Student: The target is an SDR family oxidoreductase from Cryobacterium: MTGDFRNVSRPSVAFPWDAFPRRTREKVPMTLNVEPEIATQATPESAPSDASGSQAFESQAGEAAKAETPVALVTGAGSALGRAVVAKLLANGYAVTGIDDRETDLLGEQHQVLVSDMGTEDGARWAVSEVVDTFGRLDSAVLLADVGGSRAIHVPGTAAEGELLLARNLNSIALGIKSAVEGLSLDGHRSIVATASVAGLLADPGNWAYHASKIAIIDLVRSSALTYAARGIRINNVAAGLLRADDLSDTPADQTFGRDFSRRIPLFRLAQPEEIASVIAFLLSPAASYVTGTTLAVDGGLTASAGLVF

The starting design is a 65-residue minibinder: MEFNYKFSEEHTKLYLKAARKLAEKDPENMEENIKKLASLLVDYLGSGDKEALEKFLQAVEEAAS

Predicted starting complex, target first:
């Protein structure tokens, strides 16, 4: 992989990329007649995609090419990890929507870009509906921890700032799972990968807030995976270690921070974003077809050395 | 009147504050106590119903007392 999103080769998918301008969520009329969506969508016998609902007529086979391209959304897409995940999925033949709450954090010439606050129910539902309206399907969701600014994952802040970031991460993952499940297509490889940073162990070793957030995310992923397994939806979590990011490498303080914490990681280096993105892509793929409800540590051994169990 | 089941950042903040108090009260059982609280939060997130929210909020109050 070239490692530069601006230079990512155009995927061989059939979508016209010029048809996906950048869009910002605008005020949405709240006058819709909303029925209980869970009650109407909770039939466990709703089959995953099968041939009985497809058109087998020869004249329609060529027109289904758009429906055969897998579609993914990626939250936190403006982050170093988000950019790496988008690039990996594009290279794997996905049509991709990148979502972030800030326009300046999105870099998208080869994929759809949405600006939305995934930490609100309206923002999460809107974003998912836009993906489905644009592509006609949704097959995968990658719910990255909210990285509101580059320092949220990689540089320690105050305890209060850390708690706020952890609360926002949990909130956005919960709402992202609920919204994505409502939008996932009935066919294809339907999977969700959430992420959570374990960098908090480096910043606050005493770290009850980190433990609380991580326990809640793990339990949420397990519970969601069990709830939606009958619909053929797999839901997993990646416990991501400290990343080597552009923002960390640019200042003397961030470089010192990166060196100090590299010594505490058993592999003695920060992760490249592409190393985490590759595991996320594996969990989304058919190679992980029997993997659901799990948390996979991709952290250079950090949580293993701290005695944490998943 | 029924509760709105919408999950909000406030519920997550309440969870983290209560988890801190549980950890301070009983550090040796911190993980077990926080797991119980997290289960109640996740039950509310999954169901969105009033009873689940009330159980979660009651556990938050007990952690504060």
């Amino acid at each position: 992989m070239t490692g530069d999103f601006r230079n990512v080769s155009r995927p061989s998918v059939a979508f016209p990329w010029d048809a996906f301008p950048r869009r910002t969520r605008e005020k949405v009329p709240m006058t819709l007649n909303v029925e209980p969506e869970i009650a109407t969508q909770a039939t466990p016998e709703s089959a995953p995609s099968d041939a009985s609902g497809s058109q087998a007529f020869e004249s329609q086979a060529g027109e289904a090419a758009k429906a055969e391209t897998p579609v993914a959304l990626v939250t936190g897409a403006g982050s170093a990890l988000g950019r790496a995940v988008v690039a990996k999925l594009l290279a794997n033949g996905y049509a991709v929507t990148g979502i972030d709450d800030r326009e300046t954090d999105l870099l998208g010439e080869q994929h759809q870009v949405l600006v939305s606050d995934m930490g609100t129910e309206d923002g999460a539902r809107w974003a998912v509906s836009e993906v489905v309206d644009t592509f006609g399907r949704l097959d995968s969701a990658v719910l990255l921890a909210d990285v509101g600014g580059s320092r949220a994952i990689h540089v320690p802040g105050t305890a209060a700032e850390g708690e706020l970031l952890l609360a926002r991460n949990l909130n956005s993952i919960a709402l992202g799972i609920k919204s994505a499940v409502e939008g996932l297509s009935l066919d294809g490889h339907r999977s969700i990968v959430a992420t959570a940073s374990v960098a908090g162990l480096l910043a606050d070793p005493g770290n009850w807030a980190y433990h609380a957030s991580k326990i809640a995310i793990i339990d949420l992923v397990r519970s969601s995976a069990l709830t939606y397994a009958a619909r053929g939806i797999r839901i997993n979590n990646v416990a991501a270690g400290l990343l080597r990011a552009d923002d960390l490498s640019d200042t003397p303080a961030d470089q010192t921070f990166g060196r100090d914490f590299s010594r505490r990681i058993p592999l003695f280096r920060l992760a490249q974003p592409e190393e985490i993105a590759s595991v996320i892509a594996f969990l989304l793929s058919p190679a992980a077809s029997y993997v659901t409800g799990t948390t996979l540590a991709v952290d250079g051994g950090l949580t293993a050395s701290a005695g944490l169990v998943f | 009147m029924e509760f709105n089941y919408k999950f909000s950042e406030e519920h997550t903040k309440l969870y983290l504050k209560a988890a801190r108090k549980l950890a301070e009260k009983d550090p040796e059982n911190m993980e077990e106590n926080i797991k119980k609280l997290a289960s109640l939060l996740v039950d509310y997130l999954g169901s969105g119903d009033k009873e689940a929210l009330e159980k979660f909020l009651q556990a938050v109050e007990e952690a504060a007392s």

Tutor: All structures and binding changes here are computed predictions, with none confirmed by measurement.

Student: Is predicted binding lower or higher after the binder replacement L16F?

Tutor: Much higher. In the binder's first helix, leucine lies against target E163, L166 and A167. Phenylalanine keeps those neighbours and also reaches target L170, W208, A212 and S213. The larger ring probably fills a mostly nonpolar space that leucine leaves partly empty. This design becomes the incumbent, the best so far and the base for further replacements.

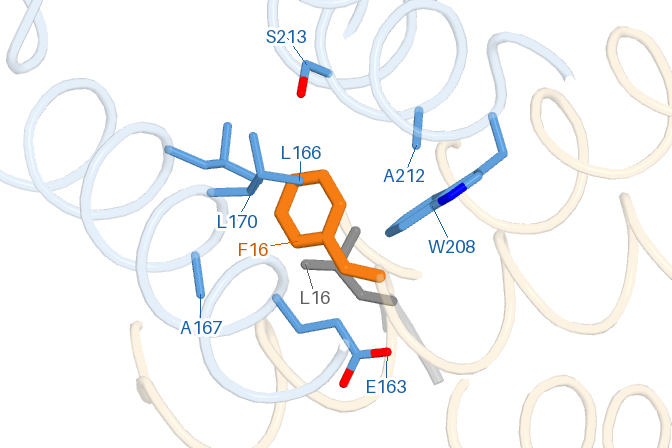
L16F, with the old side chain gray, the new one orange, and target residues including L166, L170, W208 and A212 blue. These views use one predicted model apiece and draw its polar contacts as dashes; the text follows the consensus of the predictions, so the two can differ.

Student: Does E9Y/K13F/K17N give stronger predicted binding than the incumbent's?

Tutor: No, predicted binding weakens greatly. Along the incumbent's first helix, E9 forms a salt bridge with target R168, while K13 and K17 lie against target E163. The new design cannot be placed reliably, so its contacts are unknown. Removing charges that complement the target may be the cause, but no single replacement can be blamed.

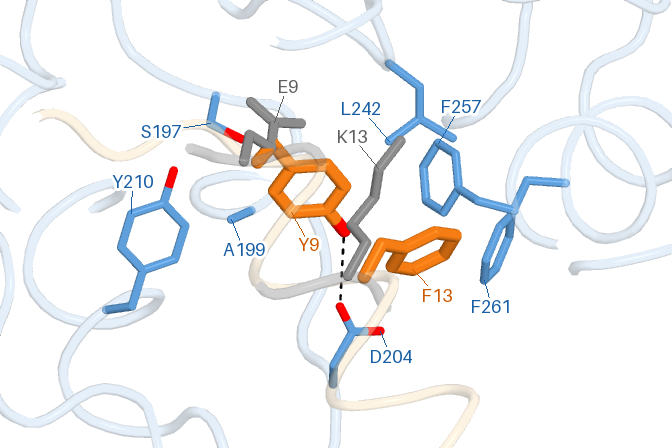
E9Y and K13F, with the old binder overlaid on the new pose and target residues including D204, Y210 and F257.

Student: How would you classify the modelled effect of R20Y/A23I/E31D on affinity: enhancing, neutral or detrimental?

Tutor: Strongly detrimental. R20, in the binder's first helix, touches target A159 and W208 and pairs with the charge of E163. Tyrosine retains only the W208 contact. Binder I23 meets that tryptophan more fully than alanine does, and position 31 stays marginal. The lost salt bridge is a plausible cause, though it is not isolated.

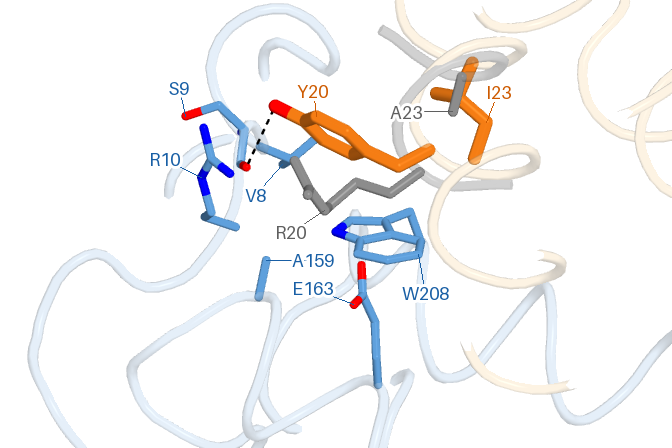
R20Y and A23I, shown with target residues including A159, E163 and W208.

Student: Is binding expected to be lower or higher after F7L/Y15I/I34F?

Tutor: Much lower. Binder Y15, in the first helix, rests on target A212 and A216 and hydrogen-bonds to the A212 backbone. Isoleucine makes no lasting contact there. In the binder's opening loop, L7 trades target A174 for N171, while F34 in its second helix adds target W208. The binder also shifts, which blurs the individual effects.

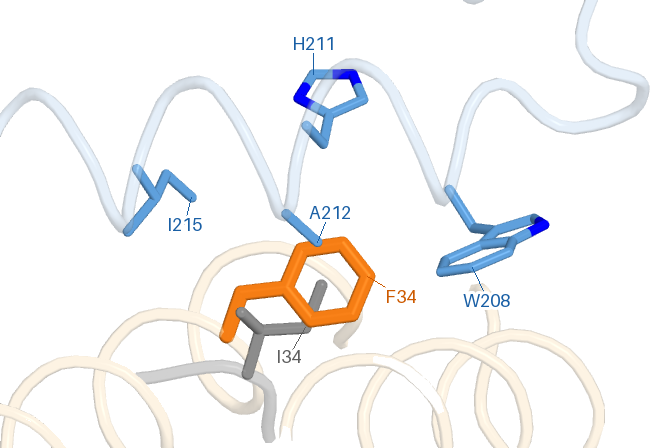
I34F, with the old binder overlaid on the new pose beside target W208, H211, A212 and I215.

Student: Does E2F/S8L/K17H strengthen predicted binding over the incumbent?

Tutor: Yes, stronger binding is predicted. In the binder's loop, F2 reaches target K178, whereas glutamate has no stable partner. In its first helix, L8 covers target N171 and L175 where serine only grazes N171, and H17 adds a hydrogen bond to target E163. Together these gains seem to outweigh binder F7 losing target A174 and L175. All three replacements carry forward.

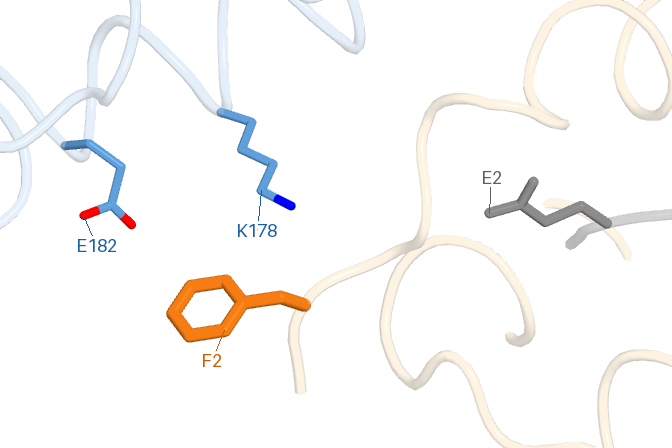
E2F, with the old binder overlaid on the new pose beside target K178 and E182.

Student: Is Y5W/G46V/A59S enhancing, neutral or detrimental for computed affinity?

Tutor: Enhancing. In the binder's second helix, V46 supplies a side chain that glycine lacks and meets target S223 and T227. In the loop, W5 keeps target E121 and L175 but gives up K178, while binder M1 gains target A174, I177 and K178. Position 59, in the third helix, stays out of contact. Broader packing may explain the gain, though the credit cannot be divided. This is the new incumbent.

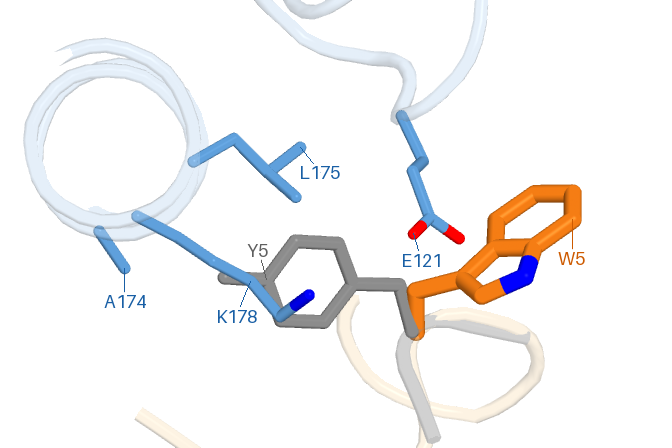
Y5W, shown with target E121, A174, L175 and K178.

Student: Does predicted binding end up lower or higher with L8V/Y15F/H17K?

Tutor: Far lower. The shorter V8 loses target L175 and only brushes N171. Binder F15 still lies on target A212 and A216 but has no hydroxyl for the backbone hydrogen bond, and K17 touches target E163 without histidine's hydrogen bond. Any of these losses could contribute.

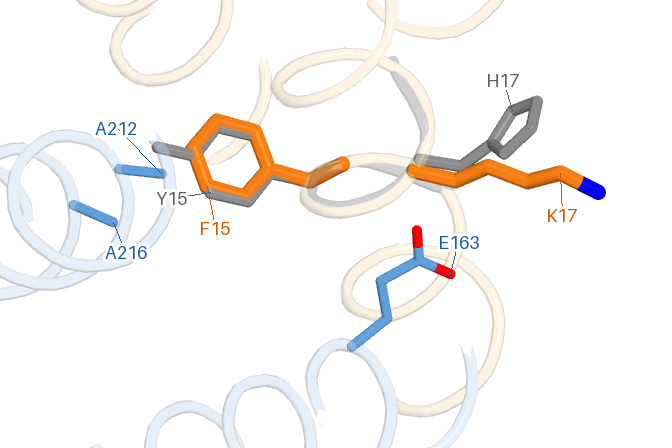
Y15F and H17K, with the old binder overlaid on the new pose beside target E163, A212 and A216.

Student: Does Y15V alone bring stronger modelled binding than the incumbent's?

Tutor: No, modelled binding weakens sharply. No dependable pose emerges, so valine's contacts cannot be described. This design does isolate binder position 15. A short, branched side chain presumably cannot span the gap to target A212 and A216, and it cannot supply tyrosine's hydrogen bond.

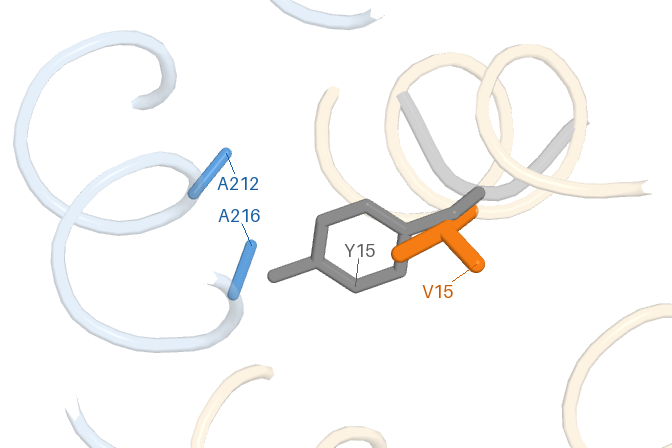
Y15V, shown with target A212 and A216.

Student: How does K35I rate for predicted affinity: enhancing, neutral or detrimental?

Tutor: Detrimental. Both side chains contact target I215 from the second helix, so the local contacts do not explain it. Farther away, binder M1 loses a backbone hydrogen bond to target Y228, and binder F3 loses target L175. The cost may be indirect.

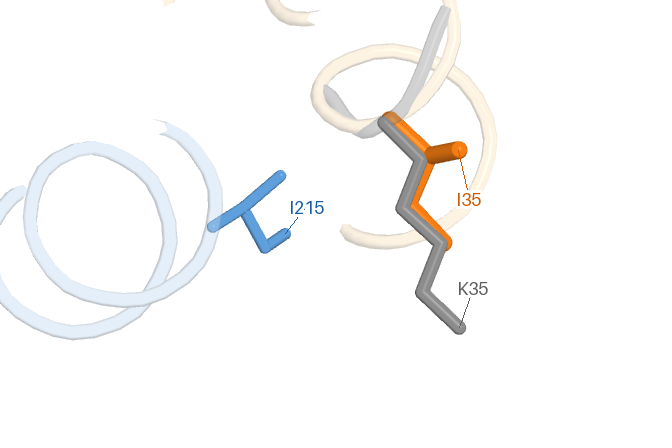
K35I, shown with target I215.

Student: Is computed binding lower or higher after F3M/M30Q/E31L?

Tutor: Lower. The ring of F3, in the binder's loop, sits against target A174, L175 and K178, whereas methionine merely skims target E121. In the second helix, Q30 hydrogen-bonds to the target backbone at G206 and W208 but gives up methionine's packing with N207 and H211. Binder L31 adds target V309. The new interactions apparently fail to repay the lost packing.

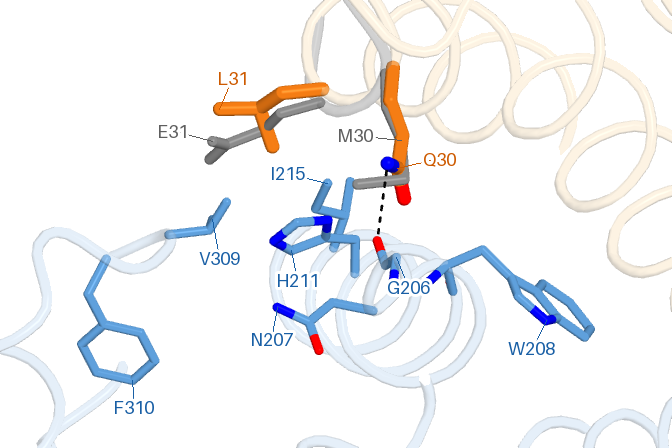
M30Q and E31L, shown with target residues including G206, W208, H211 and V309.

Student: Is K6N/E9L/Y15F predicted to bind more strongly than the incumbent?

Tutor: No, it is predicted to bind more weakly. Binder loop position 6 has no persistent contact either way. L9 lies against target L164, A167 and R168 but cannot form the salt bridge, and F15 again lacks the hydrogen bond to target A212. Binder W5 gains neighbours while M1 loses some. The missing polar interactions are likely contributors.

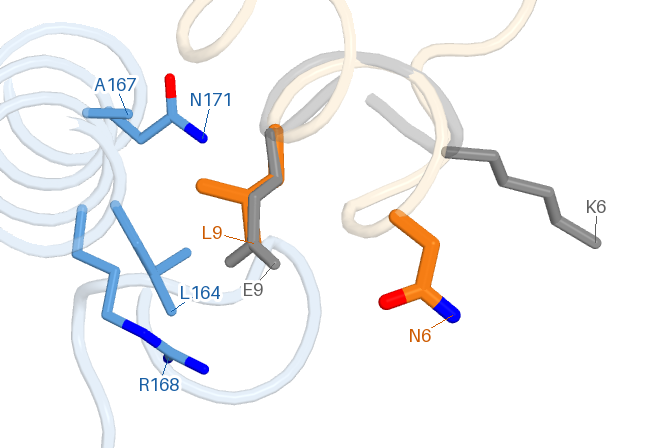
E9L and K6N, shown with target L164, A167, R168 and N171.

Student: Would you class W5F/L8E/V42I as enhancing, neutral or detrimental for expected affinity?

Tutor: Strongly detrimental. Binder position 5 leaves target E121 and L175 for K178, and E8 loses leucine's hold on target N171 and L175. Binder I42, in the second helix, keeps valine's partners, target D219 and L220. Withdrawing nonpolar side chains from target L175 may be the main cost, since a charged glutamate is a poor partner for it.

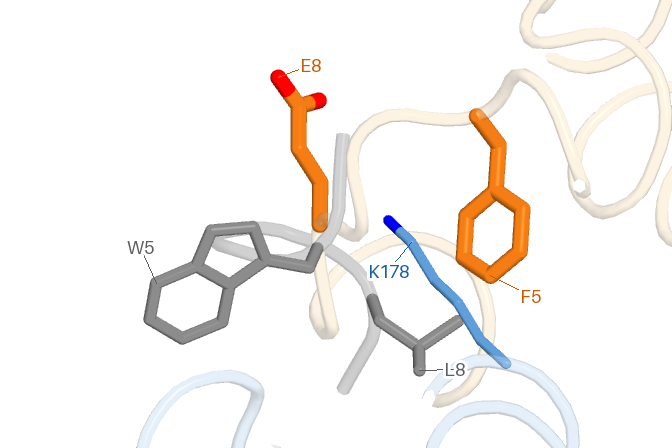
W5F and L8E, with the old binder overlaid on the new pose beside target K178.

Student: Is modelled binding lower or higher after T12Y/E31R/A38F?

Tutor: Much lower. T12, in the binder's first helix, fits against target A167, L170 and N171 and hydrogen-bonds to N171. Tyrosine loses that bond and the L170 contact. Binder R31 exchanges target H211 for F310, and F38 presses on target I215, A216 and D219, which alanine hardly reaches. The binder moves, suggesting that the added bulk does not fit the incumbent's arrangement.

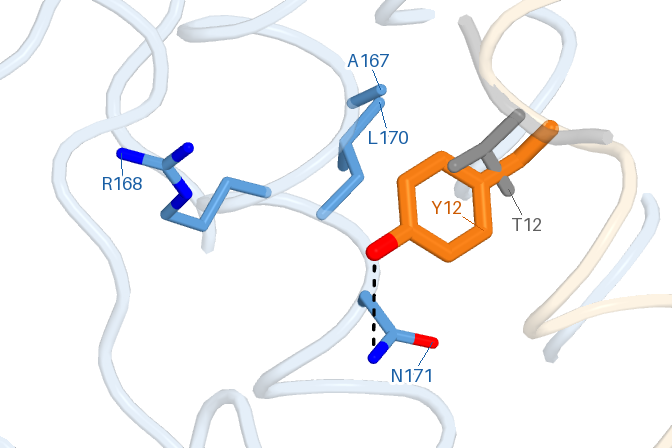
T12Y, shown with target A167, R168, L170 and N171.

Student: Does F16L produce stronger predicted binding than the incumbent's?

Tutor: No, predicted binding falls steeply. Leucine retains target E163, L166, A167 and W208 but misses L170, A212 and S213. Binder A19 and A23 now touch target W208, evidently without compensating. This reversal supports the idea that the ring's reach matters.

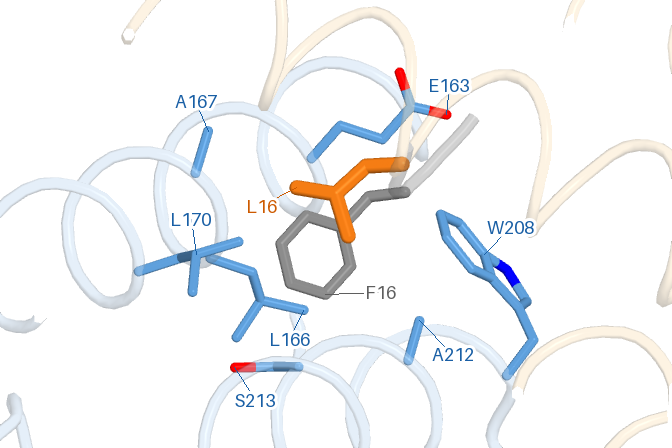
F16L, shown with target residues including L170, W208, A212 and S213.

Student: Which design is best overall?

Tutor: The one carrying E2F/Y5W/S8L/L16F/K17H/G46V/A59S. Its interface is confidently modelled, and its predicted binding is far stronger than the starting design's: MFFNWKFLEEHTKLYFHAARKLAEKDPENMEENIKKLASLLVDYLVSGDKEALEKFLQSVEEAAS

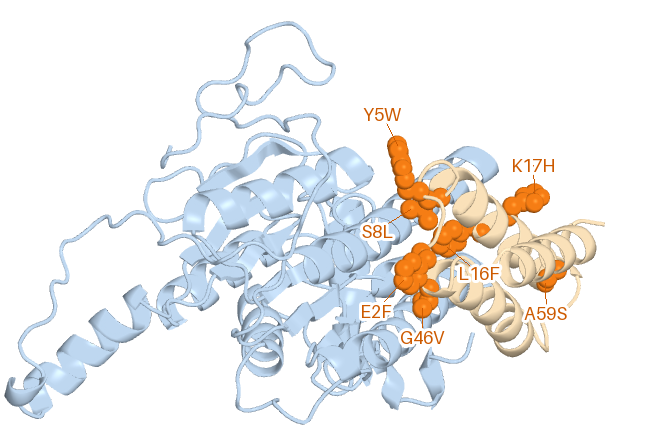
The final complex, with the target pale blue, the binder pale orange and side chains differing from the start as orange spheres.

Student: What does this target want from a binder?

Tutor: The predictions most clearly favor two aromatic residues in the binder's first helix, each supported by a lone replacement. F16 spans the target from L166 and L170 to W208 and A212, and Y15 combines ring packing with a hydrogen bond to the target's A212 backbone. A lone replacement also favors lysine over isoleucine at binder position 35.

The remaining evidence comes from grouped replacements and is less certain. It favors matched polar partners: binder E9 for target R168, binder T12 for target N171, and binder H17 and R20 for target E163. It also favors large nonpolar side chains, binder F3, W5 and L8, around target L175, with binder M30 beside target W208 and binder V46 against target S223 and T227.

On the binder, the predictions argue against shrinking positions 15 or 16, removing the hydroxyl at 15, trading salt bridges for packing, placing a charge at 8, or crowding 12 and 38 with rings.